Target: the GIY-YIG domain of UvrABC system protein C from Pseudomonas paraeruginosa.

Target sequence: NRPGVYRMFDADAKLLYVGKAKSLKKRLASYFRKSGLAPKTAALVVRIAQVETTITANETEALLLEQTLIKEWRPPYNI

Starting antibody Fv, numbered sequentially along each chain: VH: QITLKESGPTLVKPTQTLTLTCTFSGFSQSTGIMRMSWIRQPPGKALEWLALIFGADNKKNNPSLKSRLTVTKDTSKNQVVLTMTNMDPVDTATYYCAREGFRNSFDYWGQGTLVTVSS VL: DIQMTQSPSSLSTSVGDRVTITCRASQGIRKELAWYQQKPGKAPKLLIYEASSLESGVASRFSGSGSGTDFTFTISSLQPEDVATYFCQQYYKAPSTFGQGTKLEIK

The predicted pose of the binder on its target:
Amino acid sequence: NRPGVYRMFDADAKLLYVGKAKSLKKRLASYFRKSGLAPKTAALVVRIAQVETTITANETEALLLEQTLIKEWRPPYNI
Amino acid sequence: QITLKESGPTLVKPTQTLTLTCTFSGFSQSTGIMRMSWIRQPPGKALEWLALIFGADNKKNNPSLKSRLTVTKDTSKNQVVLTMTNMDPVDTATYYCAREGFRNSFDYWGQGTLVTVSS
Amino acid sequence: DIQMTQSPSSLSTSVGDRVTITCRASQGIRKELAWYQQKPGKAPKLLIYEASSLESGVASRFSGSGSGTDFTFTISSLQPEDVATYFCQQYYKAPSTFGQGTKLEIK
Repeated sequence: NRPGVYRMFDADAKLLYVGKAKSLKKRLASYFRKSGLAPKTAALVVRIAQVETTITANETEALLLEQTLIKEWRPPYNI
Repeated sequence: QITLKESGPTLVKPTQTLTLTCTFSGFSQSTGIMRMSWIRQPPGKALEWLALIFGADNKKNNPSLKSRLTVTKDTSKNQVVLTMTNMDPVDTATYYCAREGFRNSFDYWGQGTLVTVSS
Repeated sequence: DIQMTQSPSSLSTSVGDRVTITCRASQGIRKELAWYQQKPGKAPKLLIYEASSLESGVASRFSGSGSGTDFTFTISSLQPEDVATYFCQQYYKAPSTFGQGTKLEIK
């Protein structure tokens, strides 16, 4: 239940998506619900094989880390 | 500047275990996306990807080498270690460590180390 | 495993000539293909990623194209410093695999 950043990888270890959350546990649980997902999110979930998290001191650090990772890696499911 | 350097023995006898170390610098592990691979090139032949270590402790090995490969890392020393068991003369090659760049291409490589497997 | 077939295996041509090297994948890899240059005794150098995107610092005479299974690497006007072996890499599916290479010489 801490703020932070999460990274989602496929079965070939390719980075699919980077996100941030106020509560990592709650955010990650919402991705794996059986129904109620938007089409793009559902397509992402089908591909996920591994998730890594980084806990940050606060939401501002999570935002900055997320922006840095997205800029550097340009994951396909991030806009 | 980003640097990678392989170190370890250059001559190994058949059946012995090879241990190679890749020491790197110039990029932060605090961002949580370190993606490092071991790749080898037998003399005059194509490159062969061996293994990947990424994130906290996620690993992926080339299945053609079965369980011969172990990759570990030591975050405090900025090192990634490859262990390869039961070496055979066909394993003679230059061994590289390389960092994955944009979408899994390899943008930084070590200089490589030639490992000869011979009795 | 996805096999990468590269042609020609060697090529000898003149300074200023256009060079074309092809790489064929045994199955569709979309655009997840890179091209590398390797000079004797040196580590590979990334030239092109995503089939056609030029890596930073790489000369504009190098280019790539293709999608799916058929890919082309081109040097628009060969320079003396381009003598090297060139090879492709698919990174669509693990294990990542490489072409056998094309040895380029100047005559």

All structures and shifts in binding described here are computed predictions, with no measurement behind them.

## Candidate 1

VH G32S+I33S is more likely to bind, by the model, and becomes the baseline. Position 32 loses its backbone hydrogen bond to target Arg7. Ile33 lies against target Arg7, Leu69 and Trp73, whereas the smaller serine keeps only Trp73. These losses do not explain the gain.

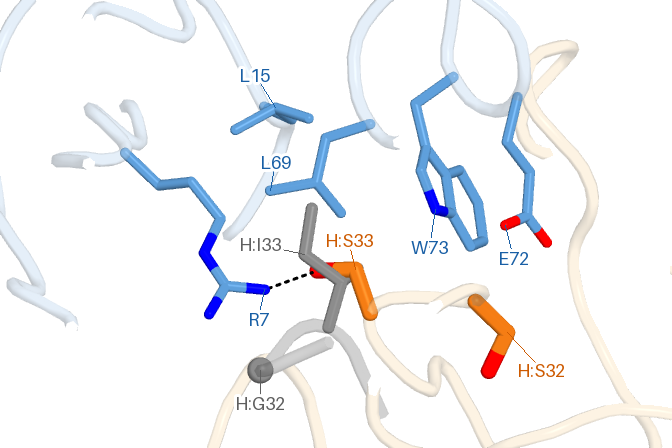
VH G32S+I33S near target Arg7, Leu69 and Trp73, with old side chains gray, new ones orange and target residues blue. Only one of the repeated predictions is pictured each time, with dashes for its possible hydrogen bonds; the discussion ignores those that don't recur across predictions.

## Candidate 2

With VH Q29L+A56Q+F102P, the model finds binding less likely, so the baseline stands. Neither residue at 29 holds a target contact. Gln56 adds packing against target Glu52 and a hydrogen bond to the Thr53 backbone, while Pro102 trades target Arg74 for Glu72. Elsewhere, VH Asn58 and VL Ala94 lose hydrogen bonds to target Gln50 and Asp12, respectively. No single change can be blamed.

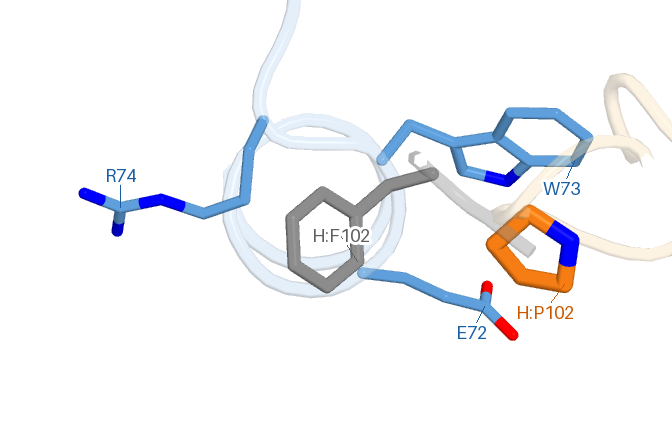
VH F102P beside target Glu72, Trp73 and Arg74.

## Candidate 3

VH A56Q alone is slightly more likely to bind, by the model, and is carried forward. Glutamine keeps alanine's backbone hydrogen bond to target Glu52, and its longer side chain rests against Glu52 and Thr54 and hydrogen bonds to the latter. Reaching this polar strand surface may account for the small gain.

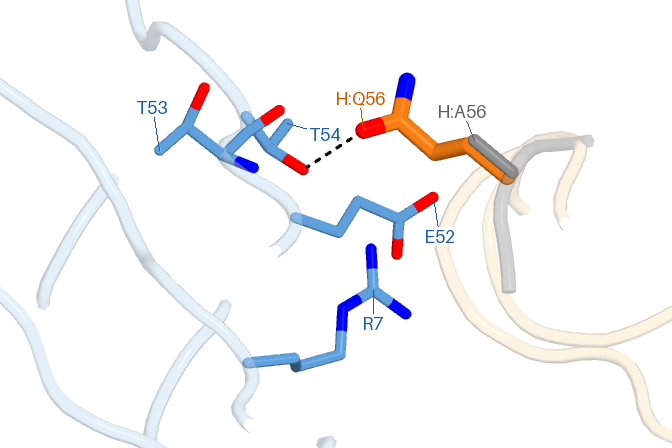
VH A56Q beside target Glu52, Thr53 and Thr54.

## Candidate 4

VH N104Y makes binding more likely in the model and joins the baseline. In CDR-H3, asparagine only grazes target Lys14. Tyrosine packs against that lysine and hydrogen bonds to the backbone of target Leu15. The ring probably suits lysine's hydrocarbon stem, while the hydroxyl offers a polar tip.

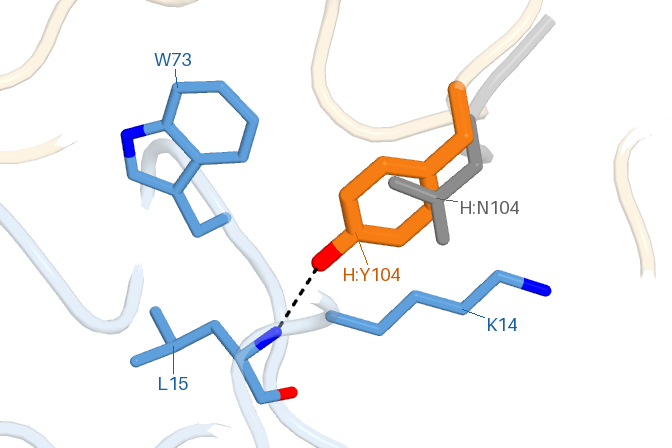
VH N104Y with target Lys14, Leu15 and Trp73.

## Candidate 5

The model rates VH S33V+Y104H far less likely to bind, and the pair is dropped. Valine sits against target Arg7 and Leu69, which serine only brushes. Histidine retains tyrosine's contacts with target Lys14 and Leu15. Neither looks harmful locally, although VH Gln56 loses its hydrogen bond to target Thr54. The contacts leave so large a fall unexplained.

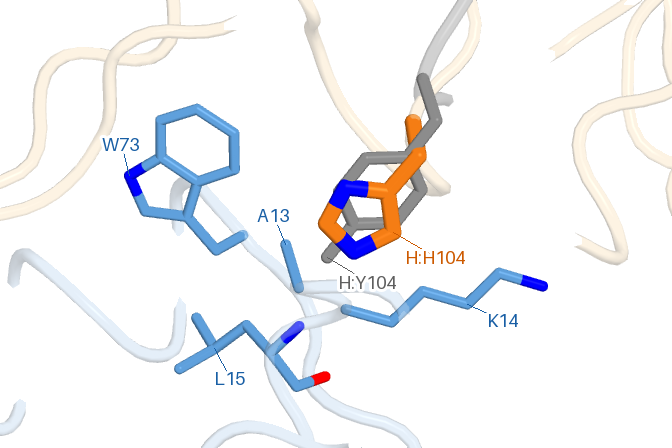
VH Y104H with target Ala13, Lys14, Leu15 and Trp73.

## Candidate 6

VH F102L + VL Y92M is about as likely to bind as the baseline, by the model, and is not kept. Leucine stays on target Trp73 but exchanges Arg74 for Glu72. VL position 92 bonds to target Lys14 through its backbone, which may be why methionine can stand in for tyrosine.

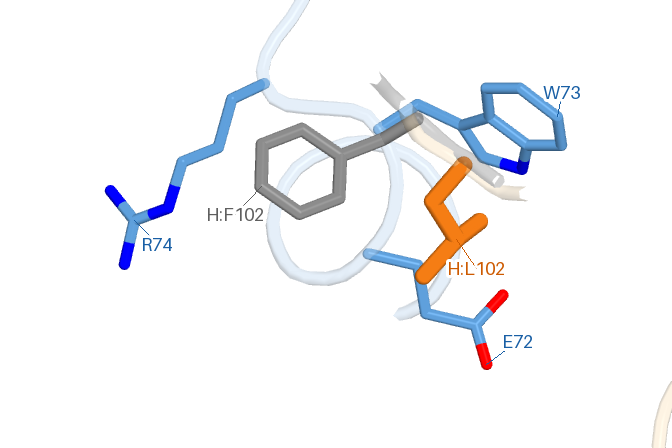
VH F102L next to target Glu72, Trp73 and Arg74.

## Candidate 7

VH M36I leaves the modelled likelihood of binding about the same, so methionine stays. Neither side chain makes a lasting target contact, consistent with a neutral swap between hydrophobic residues.

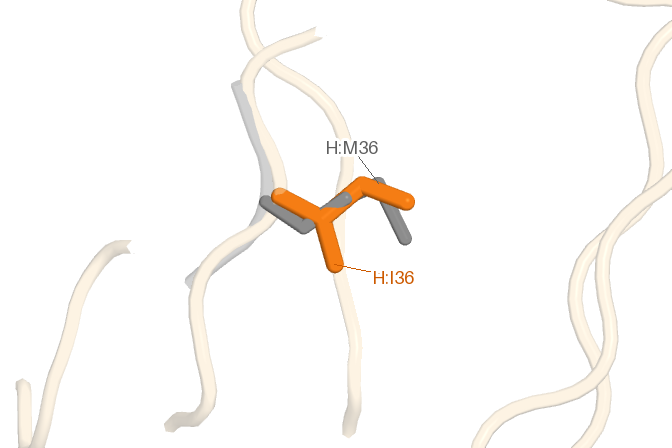
VH M36I, with no target residue close enough to draw.

## Candidate 8

VH G55Y+Y104T is far less likely to bind, by the model, and is discarded. In the baseline, Gly55 skims target Glu52 and Tyr104 engages target Lys14 and Leu15. The altered antibody cannot be placed reliably on the target, so its contacts are unknown. A ring at 55 might crowd the loop, and threonine may be too short to replace Tyr104, but neither effect is isolated.

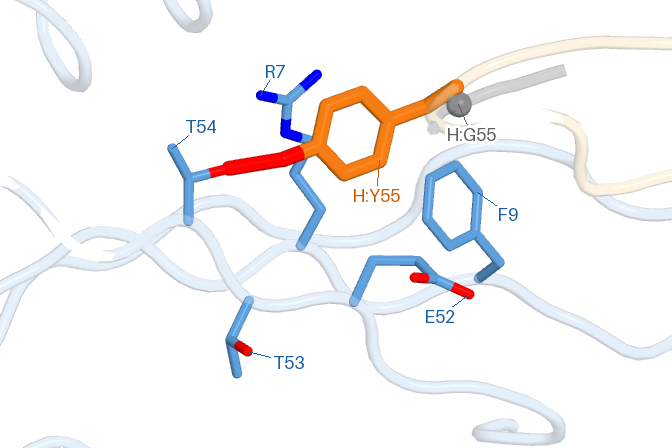
VH G55Y near target Arg7, Phe9 and Glu52.

## Candidate 9

By the model, VH Q56Y+F102V is probably less likely to bind, and the baseline holds. Tyr56 keeps the backbone bond to target Glu52 but lacks glutamine's packing there and its hydrogen bond to Thr54. Val102 touches target Glu72 and Trp73 instead of Trp73 and Arg74. The poorer fit at 56 is a possible cause, though valine may contribute.

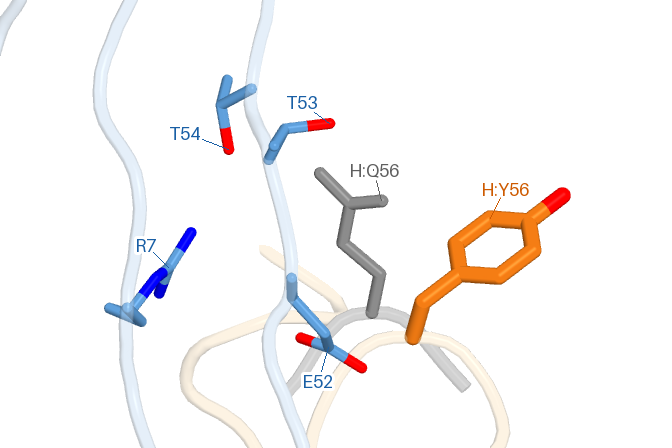
VH Q56Y beside target Glu52, Thr53 and Thr54.

## Candidate 10

VH Q29H+S33V+F102P makes no clear difference to predicted binding and is set aside. His29 gains a hydrogen bond to target Glu72, Val33 touches the target as lightly as serine does, and Pro102 again shifts from target Arg74 to Glu72. Lost hydrogen bonds to target Thr54 and Gln50 may offset any gains. Valine at 33 is evidently tolerable in this combination.

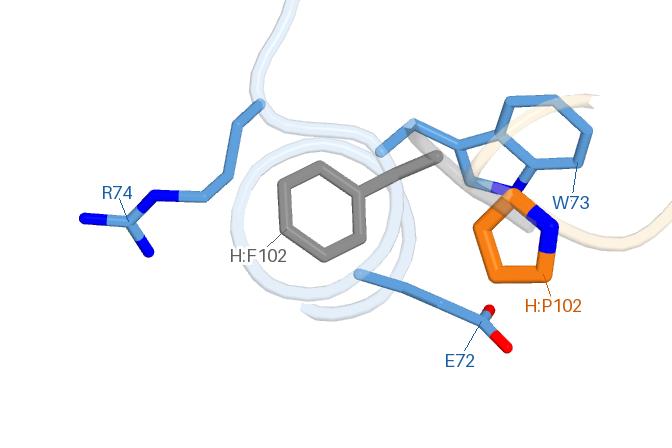
VH F102P with target Glu72, Trp73 and Arg74.

## Candidate 11

With VH F54Y+F102P + VL P95H, the design is more likely to bind, by the model, and all three changes enter the baseline. Tyr54 covers target Phe9 and Ala13 as phenylalanine does. Pro102 leaves target Arg74 to lie against Glu72 and Trp73, and VL position 95 has no stable contact before or after. The contacts do not reveal the source of the gain, especially as proline also appears in candidates 2 and 10.

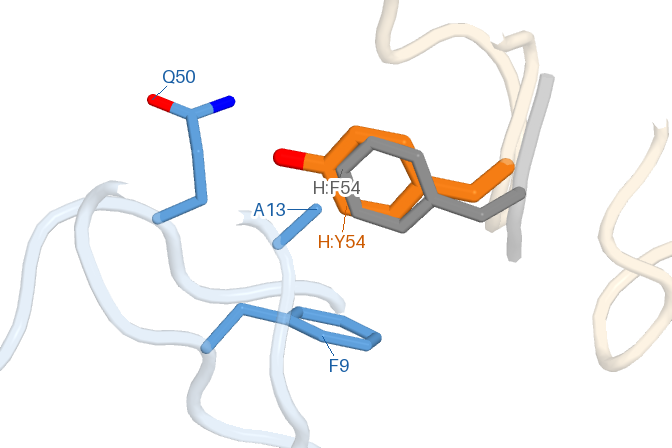
VH F54Y near target Phe9, Ala13 and Gln50.

## Candidate 12

Binding is slightly more likely with VH S32L, according to the model, and the change is kept. Serine scarcely reaches target Arg7. Leucine forms a backbone hydrogen bond to it and nestles against Arg7, Thr54 and Leu65. The larger nonpolar side chain plausibly helps by spanning the target's strands and neighbouring helix.

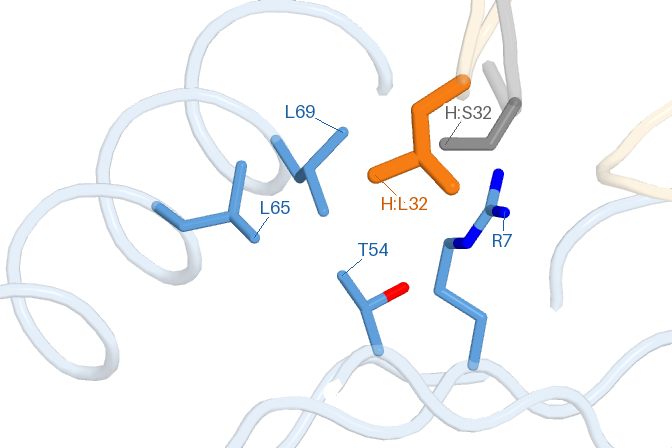
VH S32L among target Arg7, Thr54, Leu65 and Leu69.

## Candidate 13

VH M34L+Y54F+S105A is about equally likely to bind in the model, and the baseline stays. Positions 34 and 105 have no steady contact in either form, and either ring at 54 covers target Phe9 and Ala13. This suggests the Tyr54 hydroxyl is dispensable, though new hydrogen bonds from VH Gln29 and Ser33 to target Glu72 could mask a cost.

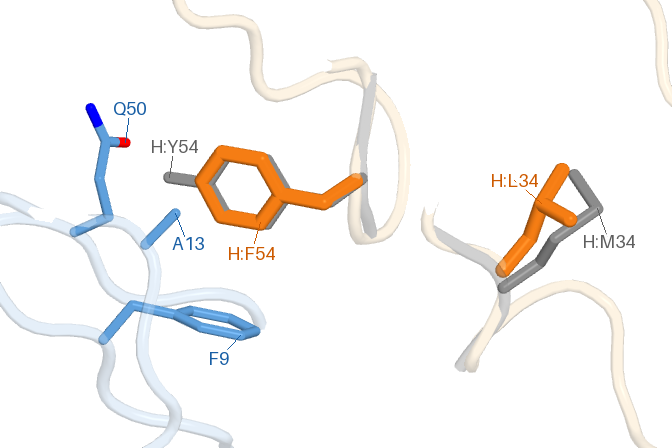
VH M34L+Y54F with target Phe9, Ala13 and Gln50.

## Candidate 14

The model sees VH P102H as neither more nor less likely to bind, so proline remains. Histidine keeps the contact with target Trp73 and gives up Glu72, which VH Gln29 and Ser33 pick up, perhaps in compensation.

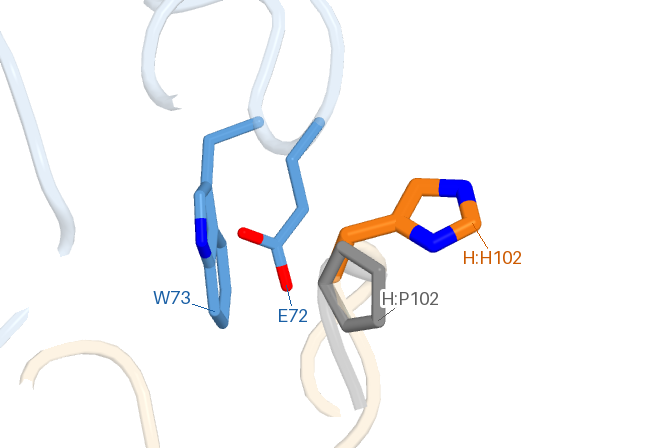
VH P102H beside target Glu72 and Trp73.

## Candidate 15

VH S33L+M34L leaves predicted binding roughly level and is not adopted. Where serine meets only target Trp73, Leu33 also reaches Arg7, Phe9, Leu15 and Leu69. Position 34 still contributes no contact. However, VH Leu32 loses its packing and backbone bond with target Arg7, so the adjacent leucines may compete for the same surface.

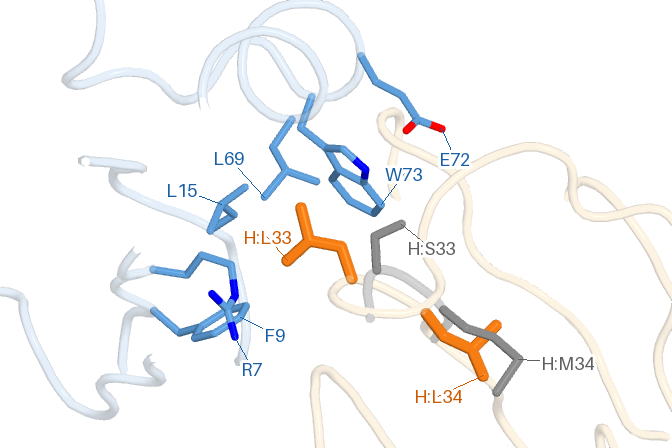
VH S33L+M34L with target Arg7, Phe9, Leu15, Leu69 and Trp73.

## Candidate 16

VH G101I is less likely to bind, by the model, and glycine is retained. Both residues only brush target Trp73, so direct contacts do not explain the decline. A bulky, branched residue may disturb a CDR-H3 shape that glycine allows.

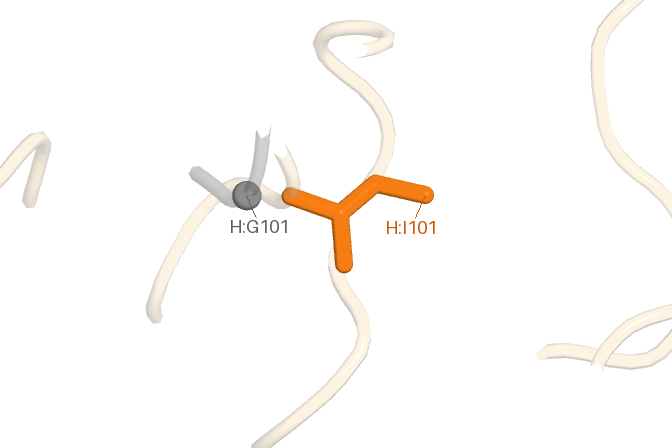
VH G101I, with no target residue near enough to be drawn.

## Final design

The best design is candidate 12, which carries VH G32L+I33S+F54Y+A56Q+F102P+N104Y and VL P95H. By the model, it is far more likely to bind than the start, and its interface is predicted with confidence.

Final sequence: VH: QITLKESGPTLVKPTQTLTLTCTFSGFSQSTLSMRMSWIRQPPGKALEWLALIYGQDNKKNNPSLKSRLTVTKDTSKNQVVLTMTNMDPVDTATYYCAREGPRYSFDYWGQGTLVTVSS VL: DIQMTQSPSSLSTSVGDRVTITCRASQGIRKELAWYQQKPGKAPKLLIYEASSLESGVASRFSGSGSGTDFTFTISSLQPEDVATYFCQQYYKAHSTFGQGTKLEIK

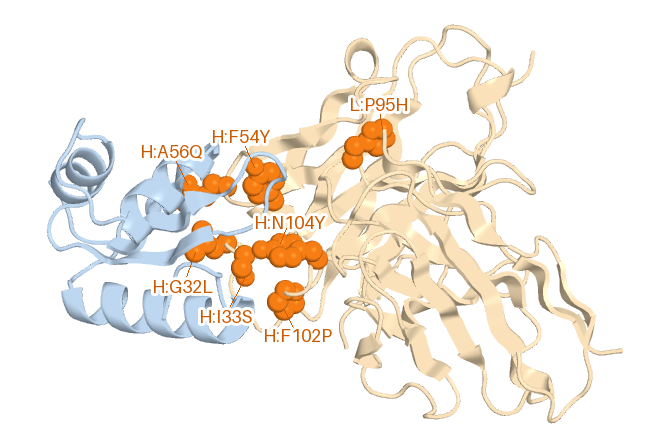
The final complex, with the target pale blue, the binder pale orange and side chains that differ from the start as orange spheres.

## What the target wants

The predictions favor a binder that grips the target loop from Ala11 to Leu15. Target Lys14 takes a salt bridge from VL Glu32, backbone bonds from VL Tyr91 and Tyr92, and packing from a tyrosine at VH 104, the clearest gain from a single change. VH Arg35 and Lys60 bond to the loop's backbone, though no alternatives to them are tested.

On the target's strands, the predictions favor an aromatic ring at VH 54 against Phe9, a long polar glutamine at VH 56 alongside VH Asn58 at Glu52, and a leucine at VH 32 reaching from Arg7 to the helix. Around target Trp73, a small serine suffices at VH 33, and VH 102 appears to accept several side chains that keep the tryptophan covered.

The model disfavors isoleucine in place of VH Gly101. Replacing VH Gly55 or Gln56 with tyrosine, or VH Tyr104 with histidine or threonine, also looks risky, although that evidence comes only from combined changes. Extra contacts bring no assured gain in predicted binding when neighbouring ones are lost.